Target, a bacterial HepT-like domain-containing protein: MSPVNARMAMVVAECRRDWSEVKRQLGKAASVDPAVGEPQAALVALSIAHAYQAFETILLRVERALGLEERSGGAWHTALLADSGLPLPGVRPAIYPAEMASDWHALLGFRHFLRHAYGVDLDPARLESNRTRLQHVVTGTDGWIDALLGSLNREG

Starting design, a 93-residue minibinder: SEEADLEILAEMLAIMKEFKEAYEEARDEGDEAAIELTEKFMEEARKNFRRLYEALREDDEETGRRIVKELKALLERFREELEKAREEFERSS

The predicted pose of the binder on its target:
Amino acid sequence: MSPVNARMAMVVAECRRDWSEVKRQLGKAASVDPAVGEPQAALVALSIAHAYQAFETILLRVERALGLEERSGGAWHTALLADSGLPLPGVRPAIYPAEMASDWHALLGFRHFLRHAYGVDLDPARLESNRTRLQHVVTGTDGWIDALLGSLNREG
Amino acid sequence: SEEADLEILAEMLAIMKEFKEAYEEARDEGDEAAIELTEKFMEEARKNFRRLYEALREDDEETGRRIVKELKALLERFREELEKAREEFERSS
Repeated sequence: MSPVNARMAMVVAECRRDWSEVKRQLGKAASVDPAVGEPQAALVALSIAHAYQAFETILLRVERALGLEERSGGAWHTALLADSGLPLPGVRPAIYPAEMASDWHALLGFRHFLRHAYGVDLDPARLESNRTRLQHVVTGTDGWIDALLGSLNREG
Repeated sequence: SEEADLEILAEMLAIMKEFKEAYEEARDEGDEAAIELTEKFMEEARKNFRRLYEALREDDEETGRRIVKELKALLERFREELEKAREEFERSS
């Protein structure tokens, strides 16, 4: 196995682990009712944020593995997500379907909000809405992740 | 486990609320020494809240519980200092 093939196989394995982490965090978010009390609301909020972080890590690993230029500037999170939804012909497929784009961007915005809340005064209805949104994007993106990682294995 | 995570979060939130309530009370009374004291302790507590979030992300219950113990010790020291500061304010006002 060439060093390039071994490195890509490692990247694929790491991304599979991260995608499993997204699903694990979704499961934690779904395990309690955020309306029961503040600890339950905080667990749901934290799990949603952790799920998005794991997904974003996949996006970053893919860019680094493909030698794409490192991002800078204040809007790099948004740009990373937006670009990941576009195919790069001859390089990689789109990482998620176009119809999931607005919901992924809403989750990014929700994560930013949560960093300042420290788990206090969280609205259960907003948490339920974003938990449903997370389930929706994970369901719609799952097959696209498989296709992406399959394409990276063949090129490596 | 979920039960451990919820227990740890409940303790963290109770500590956070106590700092918030103390700050609001000091502000409402115009007790500048208590305001400054509370802000100082809240800044230290924030560093531990960040460490706690990471421990929960890693499912590291042992580290999570250790951080809660540290936060409780910090809160006990805060309570002692706050009582002194408020007694002095009441005598001087």

The target site combines a nonpolar patch (Pro39, Ala42, Leu43, Leu46), charged and polar helix residues (Arg24, Lys28, Glu38, His50), and a loop carrying Tyr118. The binder meets it with its first two helices and the loop after them. All structures and effects described here are computational predictions about that interface, not measurements.

## Mutant 1: L71E

Leu71, in the binder's third helix, has no steady contact with the target. Taken on its own, L71E appears to favor predicted binding, and it becomes the incumbent.

Glu71 makes no steady contact either, so the effect is probably indirect. The binder's Leu9 gains target Leu46 and its Tyr53 engages target His50, while its Leu13 and Leu56 lose target Pro39 and Leu46, respectively.

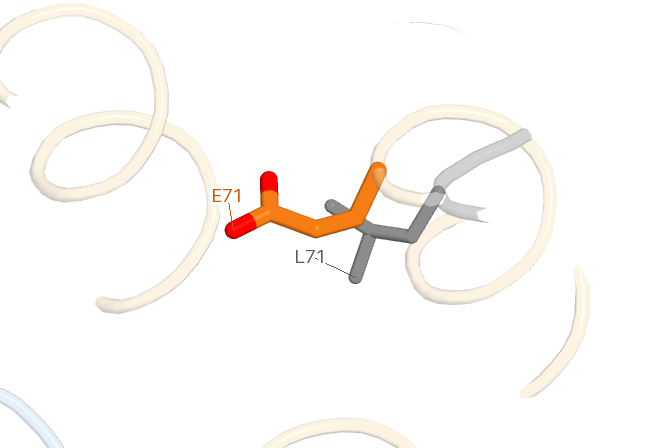
L71E, with the old side chain gray and the new one orange; target residues, blue in these close-ups, are too distant to appear. Each close-up shows one of several predicted models, with close polar atoms joined by dashes; some don't hold up in repeat predictions, and the text doesn't count them.

## Mutant 2: R57M

Arg57, in the binder's second helix, lies against target His50, and its backbone hydrogen-bonds to target Arg24. R57M leaves the design a weaker predicted binder.

Methionine touches target His50 and Gln53, but the Arg24 bond disappears, as do binder Tyr53's contacts with His50 and Gln53. Length without a charged tip may be insufficient here.

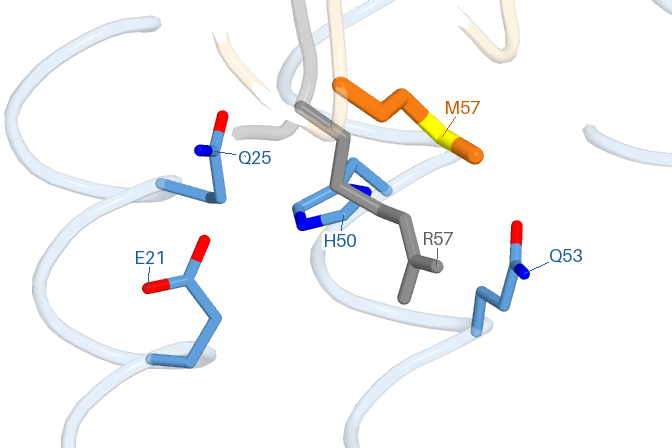
R57M beside target Glu21, Gln25, His50 and Gln53.

## Mutant 3: R57L

Leucine now replaces the same arginine, with its contacts to target His50 and Arg24. As far as predicted binding goes, R57L is severely detrimental.

No reliable bound arrangement emerges. A shorter, branched hydrocarbon plausibly suits these polar surroundings poorly.

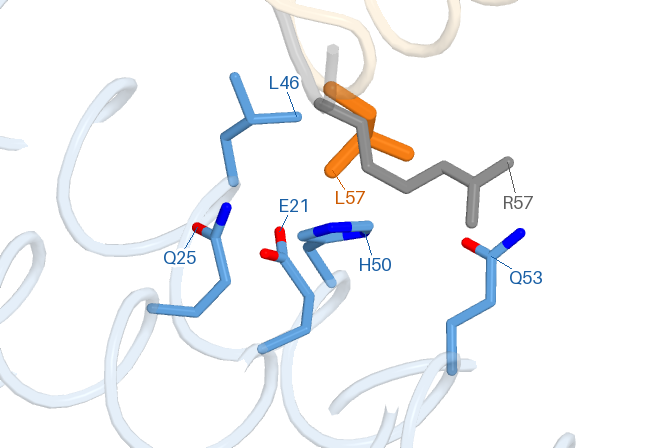
R57L with target Glu21, Gln25, Leu46, His50 and Gln53.

## Mutant 4: L9W

Leu9, in the binder's first helix, nestles among target Ala42, Leu43 and Leu46. L9W probably leaves the binder holding the target far less tightly, by prediction.

The mutant cannot be placed on the target with confidence. The indole ring is likely too large for the space leucine fills.

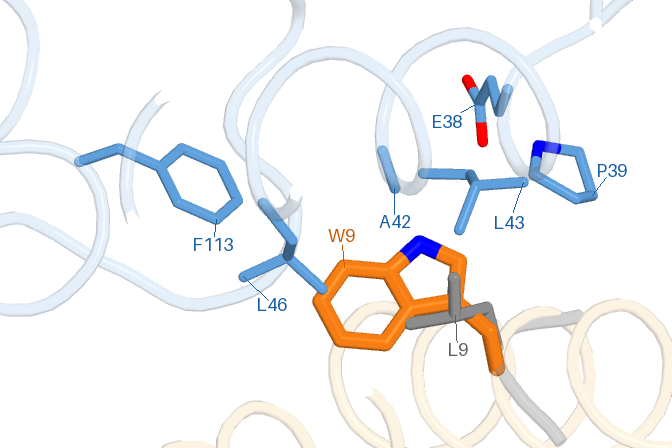
L9W laid onto the earlier design's pose, near target Ala42, Leu43 and Leu46.

## Mutant 5: R57H

This substitution puts an imidazole in place of Arg57, the partner of target His50 and Arg24. Owing to R57H, the modelled complex weakens greatly.

Histidine touches target His50 and Gln53 without the Arg24 bond. It lacks arginine's reach and dependable charge, though the contacts do not explain why it fares worse than methionine.

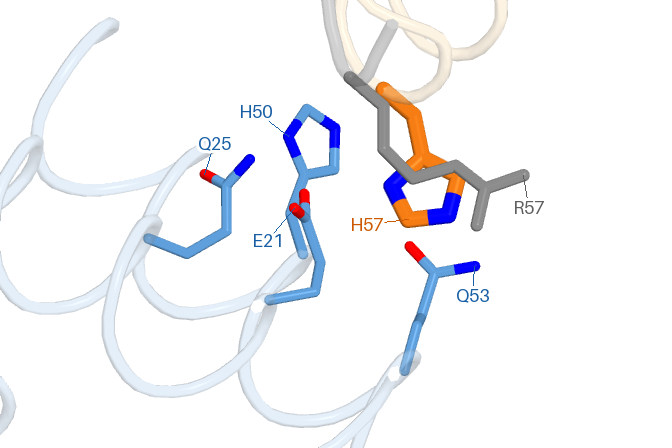
R57H beside target Glu21, Gln25, His50 and Gln53.

## Mutant 6: Y53R

The binder's Tyr53, in the second helix, covers target Leu46, Ala49, His50 and Gln53, hydrogen-bonding to Gln53 and, through its backbone, to His50. Taken on its own, Y53R appears roughly neutral for predicted binding, and the incumbent stays.

Arginine keeps the Leu46 and His50 contacts, including the backbone bond. The aromatic ring and the Gln53 bond therefore seem dispensable.

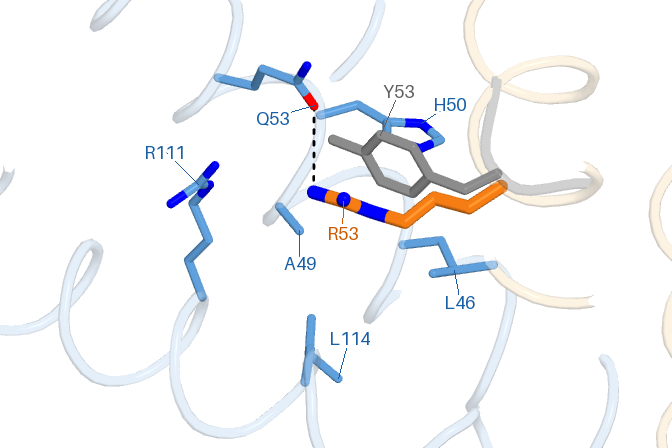
Y53R among target Leu46, Ala49, His50 and Gln53.

## Mutant 7: R57N

A short amide replaces Arg57, which in the incumbent still contacts target His50 and Arg24. R57N leaves the design a weaker binder in the prediction.

Asparagine rests on target His50 and hydrogen-bonds to it and to Gln25, but the Arg24 bond is absent. Polarity alone apparently cannot replace a long, positive side chain.

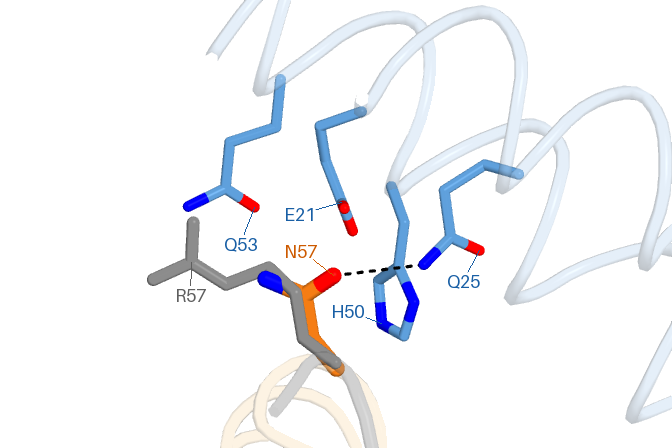
R57N beside target Glu21, Gln25, His50 and Gln53.

## Mutant 8: A45G

Ala45, in the binder's second helix, only grazes target Tyr118. As far as computed binding goes, A45G is beneficial, and the incumbent now carries it with L71E.

Glycine has no steady target contact. Removing the methyl may give Tyr118 room, but the contacts do not establish this, and glycine usually costs helix stability.

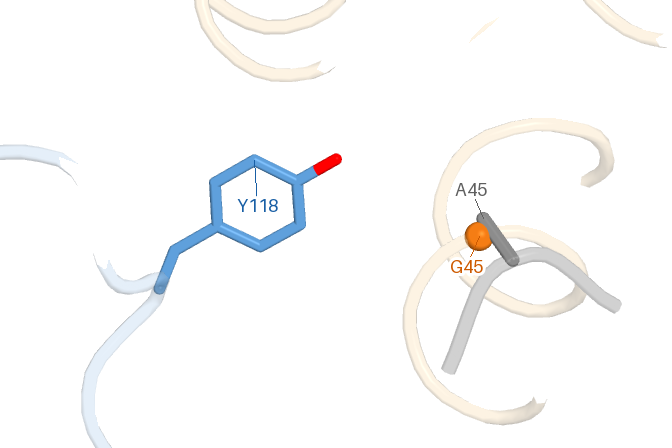
A45G near target Tyr118.

## Mutant 9: L9I

An isomer replaces the binder's Leu9, seated on target Ala42, Leu43 and Leu46. L9I probably loosens the binder's predicted hold.

Isoleucine keeps target Leu43 and Leu46 but trades Ala42 for Pro39. Together with the tryptophan result, this suggests that shape matters here as well as hydrophobicity.

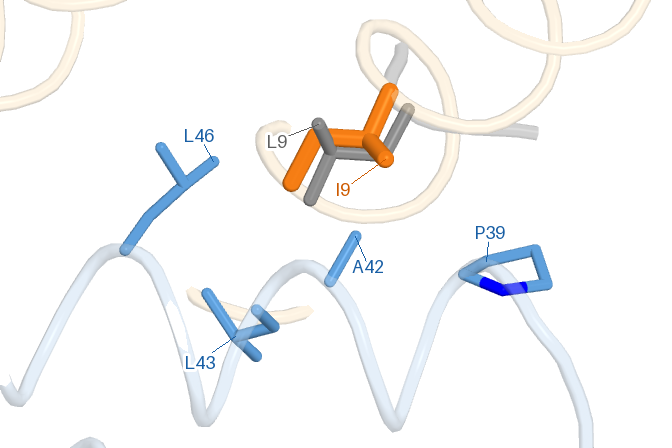
L9I against target Pro39, Ala42, Leu43 and Leu46.

## Mutant 10: D59N

Asp59, in the loop after the binder's second helix, forms salt bridges with target Arg24 and Lys28. Owing to D59N, the predicted complex weakens.

Asparagine merely brushes Arg24. Since its shape is nearly that of aspartate, the missing negative charge is the likely cause.

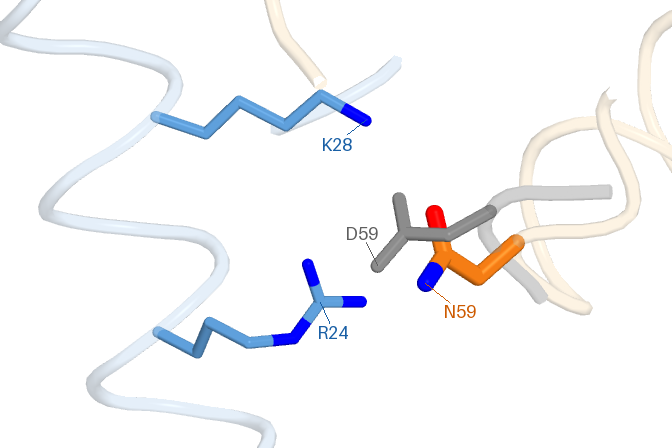
D59N facing target Arg24 and Lys28.

## Mutant 11: K17L

Lys17, in the binder's first helix, forms a salt bridge with target Glu38. Taken on its own, K17L appears to strongly disfavor modelled binding.

Leucine makes only glancing contact with target Val120. Losing the charge pair probably outweighs a new hydrogen bond from binder Tyr53 to the backbone of target Ala49.

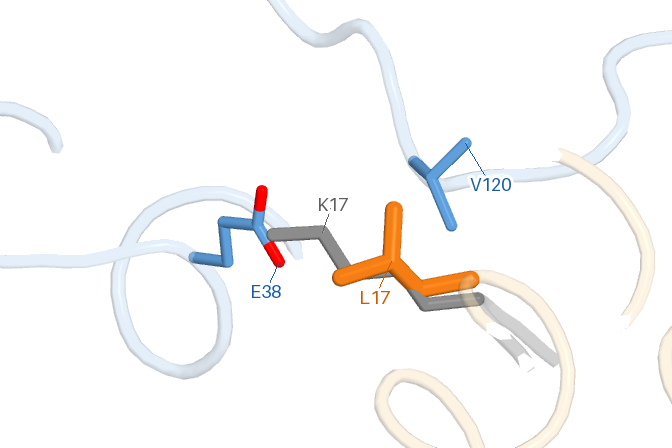
K17L near target Glu38 and Val120.

## Mutant 12: F49M

Phe49, in the binder's second helix, lightly touches target Leu46. F49M leaves the design a much weaker predicted binder.

Methionine skims target Tyr118 instead. The binder's Met16 and Met42 lose Tyr118, and its Leu9 loses Leu46, while new contacts form with target Gly119 and Asp121. The phenyl ring may support the surrounding nonpolar packing despite its slight direct contact.

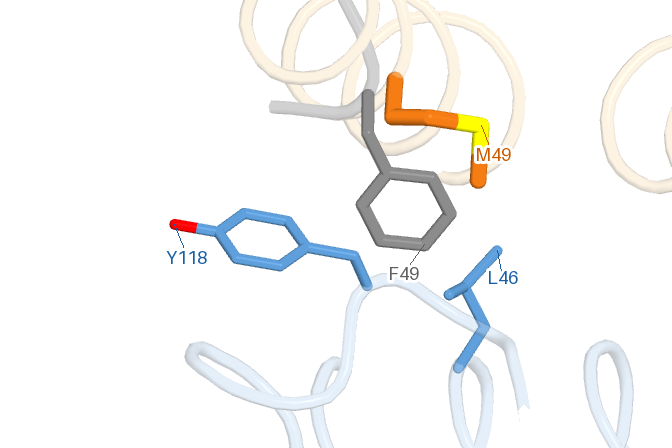
F49M with target Leu46 and Tyr118.

## Mutant 13: E54D

Glu54, in the binder's second helix, has marginal contact with target Gln53. As far as predicted binding goes, E54D is detrimental.

Aspartate keeps the charge but has no steady target contact. So small a change explains little; aspartate's lower helix propensity may contribute.

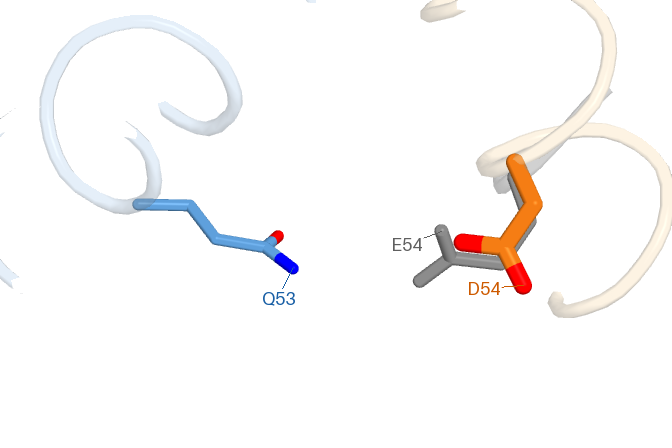
E54D near target Gln53.

## Mutant 14: L13V

Leu13, in the binder's first helix, leans on target Glu38. L13V probably leaves the binder holding about as tightly in the model, and it is not carried forward.

Valine retains that contact, suggesting a smaller side chain suffices. Binder Lys20 gains a salt bridge with target Asp121, perhaps offsetting the one lost between binder Asp59 and target Lys28.

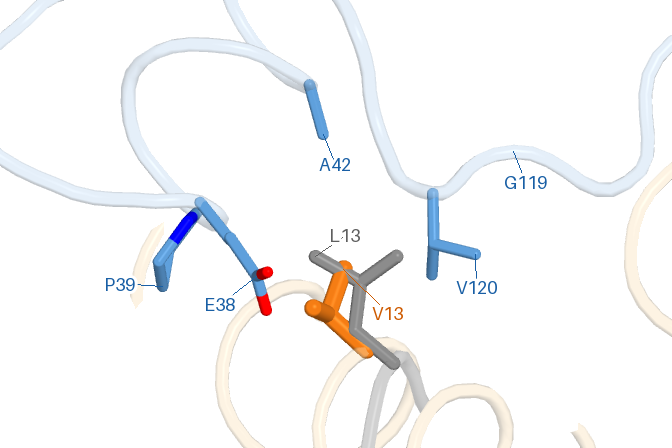
L13V among target Glu38, Pro39, Ala42, Gly119 and Val120.

## Mutant 15: D59A

Alanine replaces the binder's Asp59, which pairs with target Arg24 and Lys28. Owing to D59A, the computed complex weakens.

Ala59 has no steady contact. Binder Lys20 pairs with target Asp121 and binder Glu71 hydrogen-bonds to target Tyr118, but these evidently do not compensate. As with asparagine, lost charge is the likely reason.

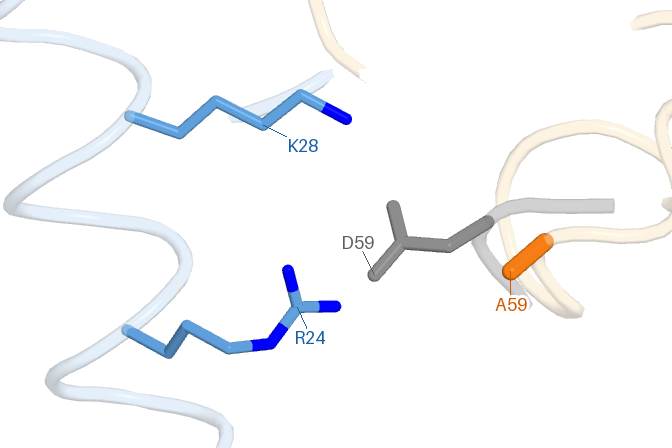
D59A facing target Arg24 and Lys28.

## Mutant 16: Y53A

The binder's Tyr53 lies across target Leu46, Ala49 and His50, with a hydrogen bond to Gln53 and a backbone bond to His50. Taken on its own, Y53A appears to favor predicted binding, and it joins the incumbent.

Only the backbone bond remains. Alanine may let the helix settle differently against the target, although arginine's neutral result shows that a large side chain is tolerated.

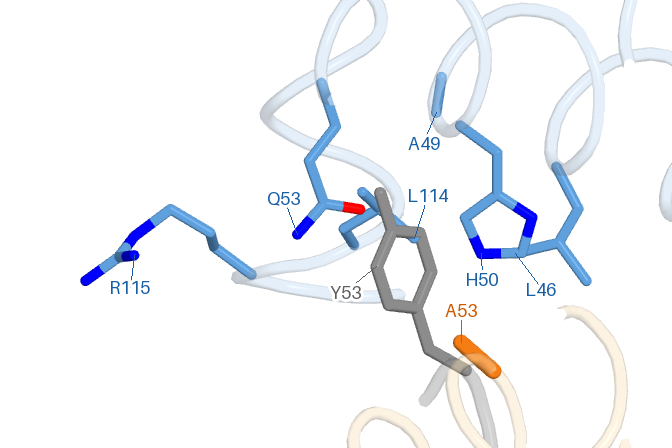
Y53A among target Leu46, Ala49, His50, Gln53, Leu114 and Arg115.

## What the target wants

The best design combines L71E, A45G and Y53A: SEEADLEILAEMLAIMKEFKEAYEEARDEGDEAAIELTEKFMEEGRKNFRRLAEALREDDEETGRRIVKEEKALLERFREELEKAREEFERSS

Its interface is confidently modelled, and its predicted binding is far better than the starting design's.

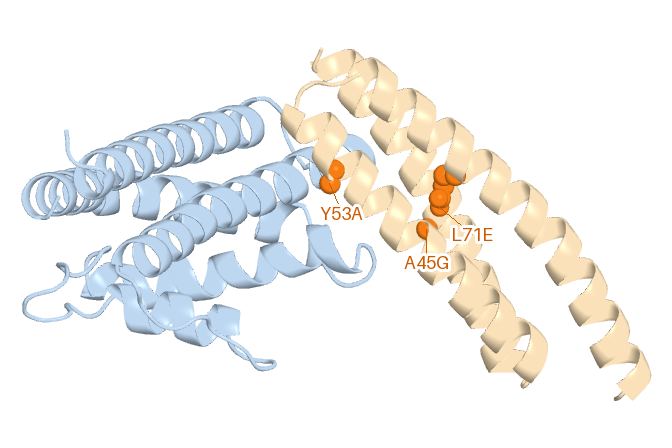
The final complex, with the target pale blue, the binder pale orange and the side chains that differ from the start as orange spheres.

The predictions favor a nonpolar first-helix face, with binder Leu6, Leu9 and Ala10 covering the target patch around Pro39 and Leu43. Position 9 prefers leucine to isoleucine or tryptophan, while position 13 accepts valine. Binder Met16, Met42 and Arg46 gather around target Tyr118. Phe49, finally resting on target Phe113 and Ala117, is better kept than changed to methionine.

They also favor complementary charges. Binder Asp59 pairs with target Arg24 and Lys28. Arg57 outperforms every replacement tried and, in the final model, forms a salt bridge with target Glu21. Lysine is preferred to leucine at binder position 17, although its bridge to target Glu38 is absent from the final model.

Small residues are favored at binder positions 45 and 53, and glutamate at 54 and 71, for reasons the contacts leave uncertain. The changes to avoid, on these predictions, are neutralizing positions 17, 57 or 59, reshaping Leu9, and discarding Phe49's ring.